The target is the cytotoxic translational repressor of a toxin-antitoxin stability system from Bacteroidota.

Target sequence: MSFEVVITPVFKKLFKKLTKKYPSLKNELEVLIEKLSEEPDFGIPLGQNLYKIRISISSKNRGKSGGARVISFMLRREEEVYLVYIYDKSELDNLTKDEINSIIIELGLK

Starting antibody Fv, with heavy chain (HC) and light chain (LC) each numbered sequentially: VH: QVQLVETGGGLVQPGGSLRLSCEASEIALENYRLTWVRQAPGKGLEWVSLITTSGETYLSDSLKGRFTVSRDNSKNTMNLEMNSLRAGDTAVYYCARVDTDDPSGIDVWGQGTTVTVSS VL: AIQLTQSPSSLSASVGDRVTITCQATHDIGNALNWYQQKPGKAPKLLIYDASNLHTGVPSRFSGSGFGTTFTFTISSLQPEDIATYFCHQLYSLPYIFGPGTKVEIK

Every structure and outcome here comes from computational prediction, and nothing has been measured in a lab.

The first variant makes the substitution LC S93T in CDR-L3, where serine rests against target Phe42 and Gly43. Predicted binding is stronger, and this becomes the running best. Threonine keeps both contacts and adds a hydrogen bond to the Gly43 backbone, perhaps because its methyl group helps orient the hydroxyl. Elsewhere, HC Asp102 gains a salt bridge to target Lys89.

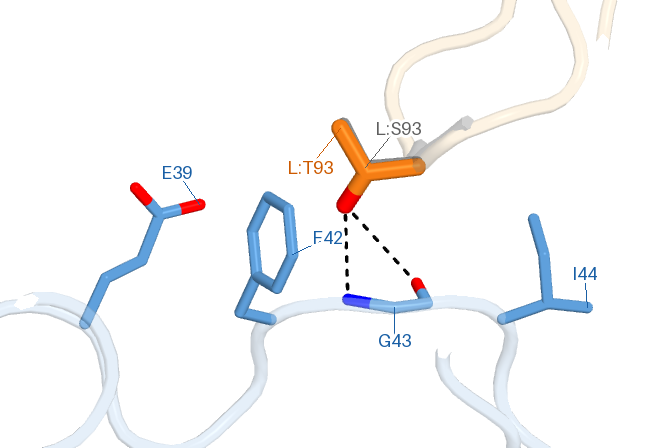
LC S93T, with the old side chain in gray, the new in orange, and target Glu39, Phe42, Gly43 and Ile44 in blue. Here and below, any dashes link polar atoms that lie close in one sampled model; a bond that most other predictions lack is treated as absent in the text.

Next come HC T52S and HC D102E. Thr52 touches target Gly47, while Asp102, in CDR-H3, forms salt bridges with target Lys52, Arg54, Arg69 and Lys89 and backbone hydrogen bonds with Lys89 and Asn94. Predicted affinity is lower, so neither is kept. Serine only grazes Gly47, and glutamate retains just the Lys89 bridge. Either loss could be responsible.

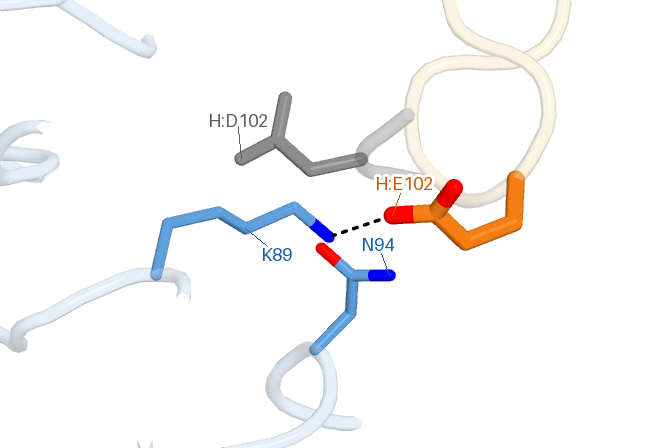
HC D102E near target Lys89 and Asn94, with the old binder overlaid on the new pose.

HC D102P replaces the same aspartate on its own, amid those basic target residues. Predicted binding is much weaker, and Asp102 stays. Proline makes only faint contact with target Lys89 and Asn94. It has neither a charge nor a backbone NH, and it restricts the loop, which probably explains the loss of the polar network.

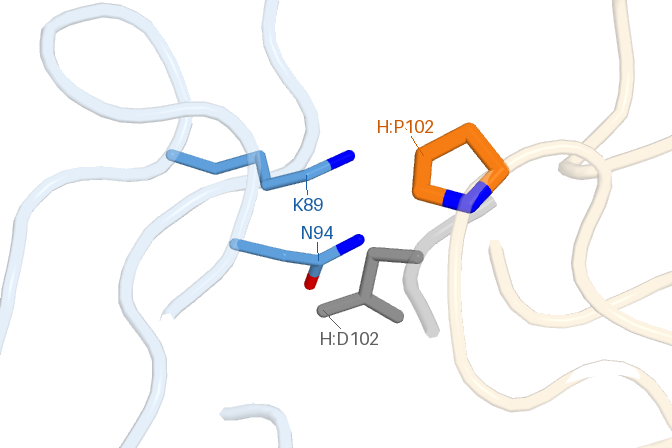
HC D102P near target Lys89 and Asn94, with the old binder overlaid on the new pose.

HC D102E returns to the basic patch, now with LC L91S, whose leucine lightly brushes target Ile44 and Arg54. Predicted affinity is about the same, and the running best stands. Here glutamate bridges to target Lys52 and Arg69, serine still brushes Ile44, and HC Ser104 gains a hydrogen bond to Arg54. The longer acid thus seems tolerable in some settings.

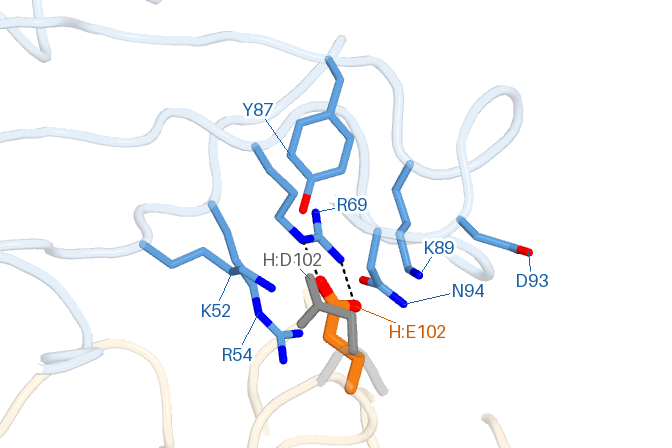
HC D102E among target Lys52, Arg54, Arg69, Lys89 and Asn94.

Consider HC T53D with LC Y92L. The threonine hydrogen-bonds to target Lys97, and the tyrosine lies against target Phe42 and Arg54. The pair gives higher predicted affinity and is carried forward. Aspartate forms a salt bridge with Lys97 and leucine keeps the Phe42 contact, although HC Asp102 loses its bridge to Arg54. The new charge pair is a plausible cause, but neither substitution is tested alone.

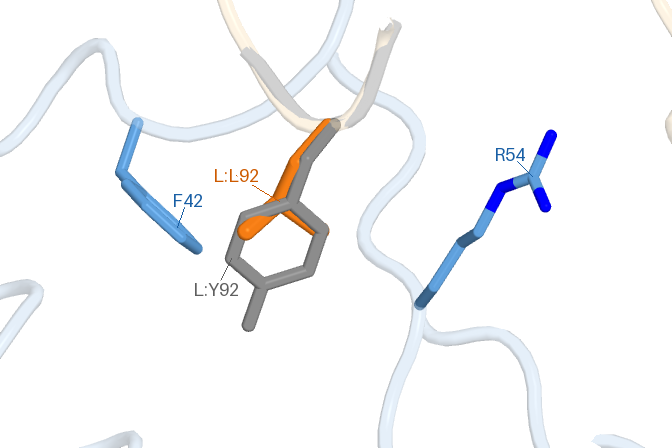
LC Y92L beside target Phe42 and Arg54.

LC G30I changes a CDR-L1 glycine that has no consistent contact with the target. Predicted binding is stronger, and isoleucine joins the running best. It settles against target Arg54 and Ile55, probably burying nonpolar surface that glycine cannot reach. Note that even arginine offers such surface, along the carbon stretch of its side chain.

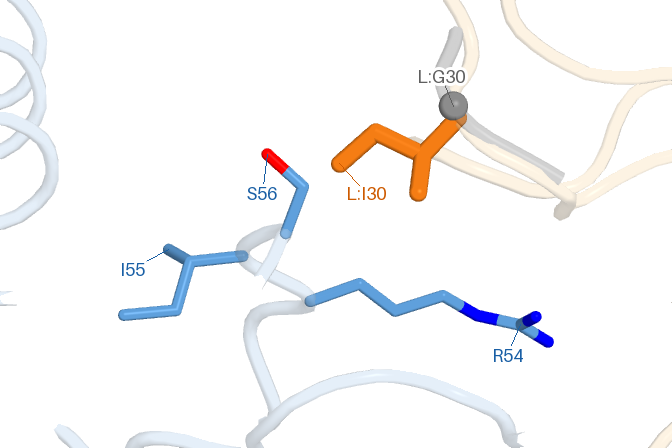
LC G30I beside target Arg54, Ile55 and Ser56.

HC L50G and HC Y58S both concern target Pro45, which the leucine skims and the tyrosine presses against. Predicted affinity is far lower, and both are dropped. The binder can no longer be placed reliably, so new contacts cannot be read. Aromatic rings pair well with proline, and shrinking both side chains may remove the surface that holds Pro45.

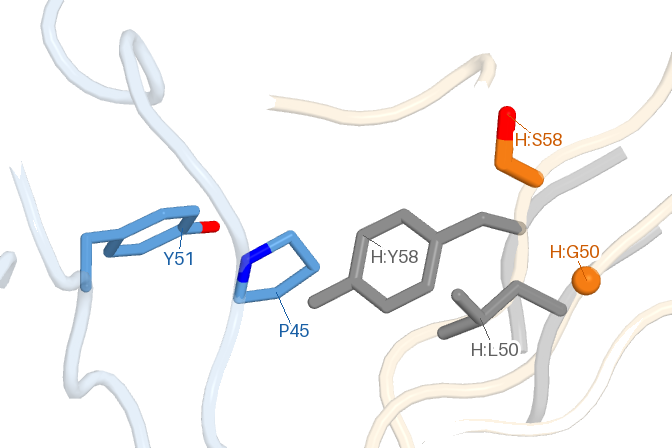
HC Y58S and L50G near target Pro45 and Tyr51, with the variant overlaid on the earlier pose.

Another variant combines HC T100Q, at a position without lasting target contact, and LC L94Y, whose leucine also sits on target Pro45. The result is much weaker predicted binding, and the running best is unchanged. The pose shifts: glutamine finds no steady partner, and tyrosine merely brushes target Gly43. The ring may be too bulky for the leucine's place, though an effect of glutamine on CDR-H3 cannot be excluded.

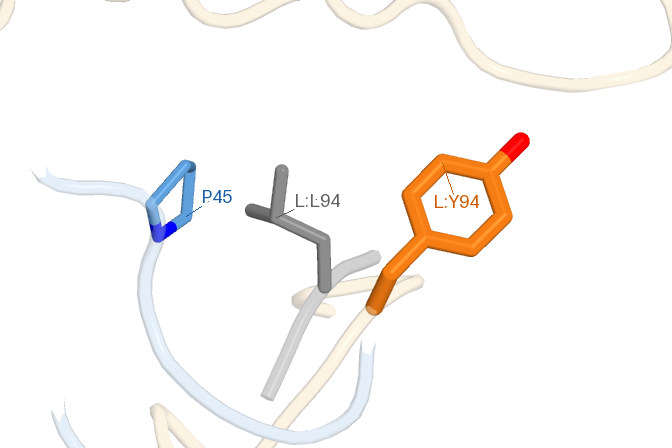
LC L94Y beside target Pro45.

In CDR-H2, HC S54T is paired with HC E56D. Ser54 touches target Gln48, while Glu56 lies against target Gly47 and hydrogen-bonds to the Gln48 backbone. Predicted affinity is higher, and both are kept. The new residues make the same contacts as the old, and HC Arg33 even loses a hydrogen bond to the target Pro45 backbone. The contacts do not explain this gain.

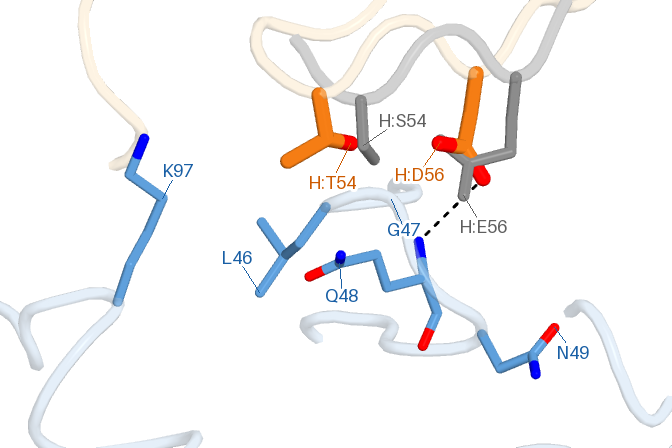
HC E56D and S54T near target Leu46, Gly47, Gln48, Asn49 and Lys97.

Now take HC Y58N with LC L92R. The tyrosine covers target Pro45, and the leucine at this stage touches target Phe42 and Arg54. Predicted binding is far weaker, so the variant is set aside. The binder adopts a different pose, with asparagine making no stable contact and arginine reaching target Glu34 and Lys35. Losing the ring on Pro45 and putting a positive charge near Arg54 could each disfavor the earlier pose.

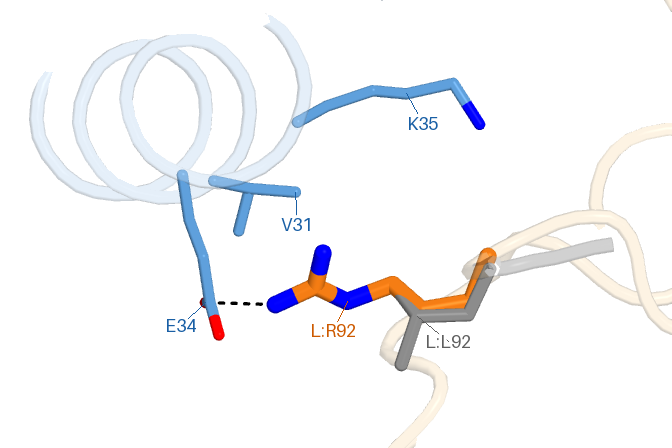
LC L92R near target Val31, Glu34 and Lys35, with the old binder overlaid on the new pose.

LC N31W replaces an asparagine that hydrogen-bonds to target Arg54. This substitution alone gives much lower predicted affinity and is discarded. No trustworthy pose emerges. Tryptophan lacks the asparagine's acceptor oxygen, and its bulk probably crowds the space around Arg54.

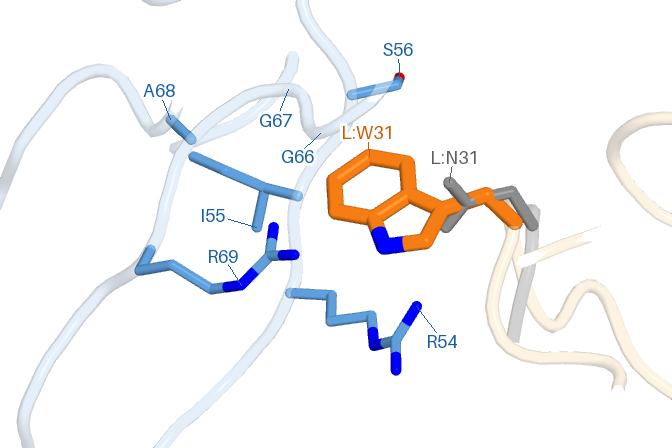
LC N31W near target Arg54, Ile55, Ser56, Gly66 and Arg69, with the variant overlaid on the earlier pose.

The same Arg54 partner changes in LC N31D, together with HC T52V, whose threonine now contacts target Leu46 and Gly47. Predicted binding is stronger, and both enter the running best. Aspartate makes a salt bridge with Arg54, valine lightly touches target Pro45 through Gly47, and HC Arg33 regains its bond to the Pro45 backbone. Aspartate plausibly suits this spot by adding charge without the bulk of tryptophan, but valine may share the credit.

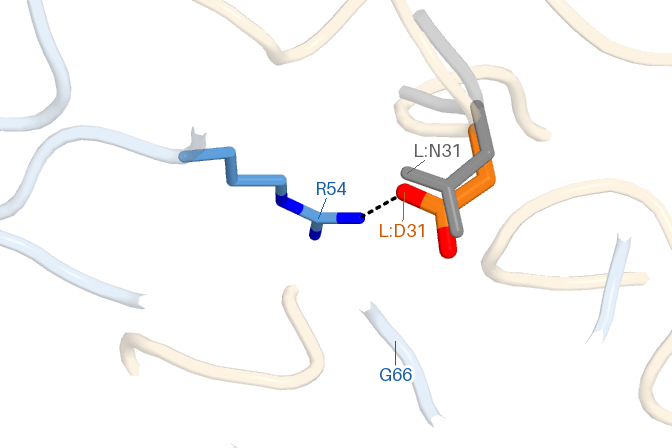
LC N31D beside target Arg54 and Gly66.

HC D56E is tried with HC P103S. Asp56 contacts target Gly47 and the Gln48 backbone, whereas Pro103 only grazes target Arg54 and Lys89. Lower predicted affinity follows, and neither is retained. Glutamate preserves the aspartate's contacts, and serine brushes target Arg54 and Arg69. However, HC Arg33, Asp101 and Asp102 lose interactions with target Pro45, Leu46 and Lys89, respectively. Proline may hold the neighboring acids in place, although the reversal at HC position 56 could also matter.

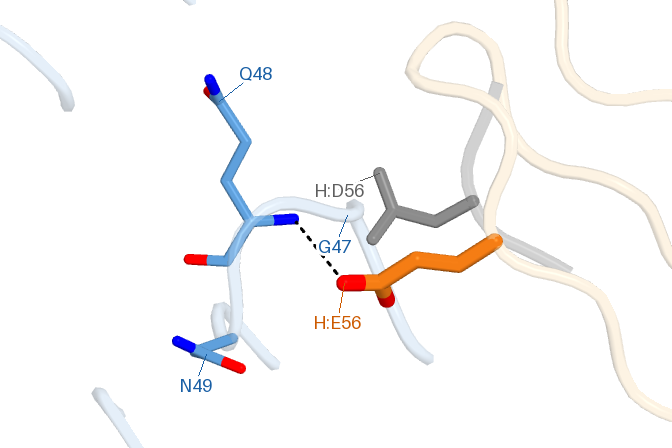
HC D56E beside target Gly47, Gln48 and Asn49.

HC D56M alters that same partner of target Gly47 and Gln48, while LC A32M replaces an alanine nestled against target Arg54. Predicted binding is much weaker, and the running best stays. The placement of the binder is too uncertain to interpret. Methionine is a poor hydrogen-bond partner for the Gln48 backbone and may be too long beside Arg54, but these effects cannot be separated.

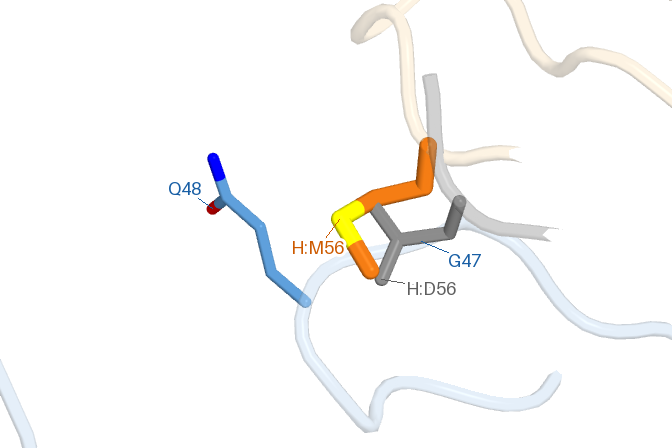
HC D56M beside target Gly47 and Gln48.

LC Y96W exchanges a tyrosine that by now makes only glancing contact with target Ile44. Predicted affinity is essentially unchanged, so tyrosine remains. Tryptophan touches Ile44 just as lightly, and HC Leu50 loses its contact with target Pro45. The larger ring apparently finds little extra surface to bury.

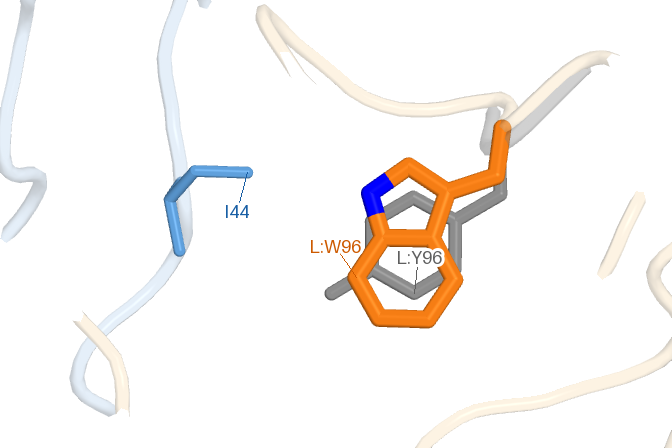
LC Y96W beside target Ile44.

The overall best design carries HC T52V, T53D, S54T and E56D with LC G30I, N31D, Y92L and S93T. Its predicted binding is much stronger than that of the starting design, and its interface is modelled with confidence.

Final sequence: VH: QVQLVETGGGLVQPGGSLRLSCEASEIALENYRLTWVRQAPGKGLEWVSLIVDTGDTYLSDSLKGRFTVSRDNSKNTMNLEMNSLRAGDTAVYYCARVDTDDPSGIDVWGQGTTVTVSS VL: AIQLTQSPSSLSASVGDRVTITCQATHDIIDALNWYQQKPGKAPKLLIYDASNLHTGVPSRFSGSGFGTTFTFTISSLQPEDIATYFCHQLLTLPYIFGPGTKVEIK

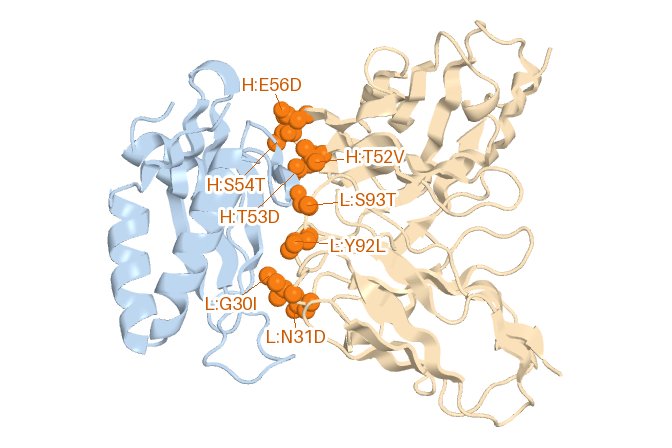
The whole final complex, with the target in pale blue, the binder in pale orange, and side chains that differ from the start as orange spheres.

Against this target, the predictions favor acidic side chains facing the basic residues. HC Asp101 and Asp102 engage target Lys52, Arg69 and Lys89, HC Asp53 meets target Lys97, and LC Asp31 and Asp50 pair with target Arg54. Nonpolar LC Ile30, Ala32 and Leu92 complete the surroundings of that arginine.

Along target Phe42 to Gln48, they favor hydrophobic cover combined with hydrogen bonds to the backbone. LC Leu92 lies on Phe42, while HC Leu50, HC Tyr58 and LC Leu94 enclose Pro45. Polar LC Thr93, HC Arg33 and HC Asp56 bond to the target backbone at Gly43, Pro45 and Gln48, respectively.

The clearest things to avoid, by these predictions, are proline at HC 102 and tryptophan at LC 31, each tested alone. Paired substitutions also argue, less directly, against shrinking the residues around target Pro45, enlarging LC Leu94 or Ala32, placing a positive charge at LC 92, and giving up HC Pro103 or the acid at HC 56.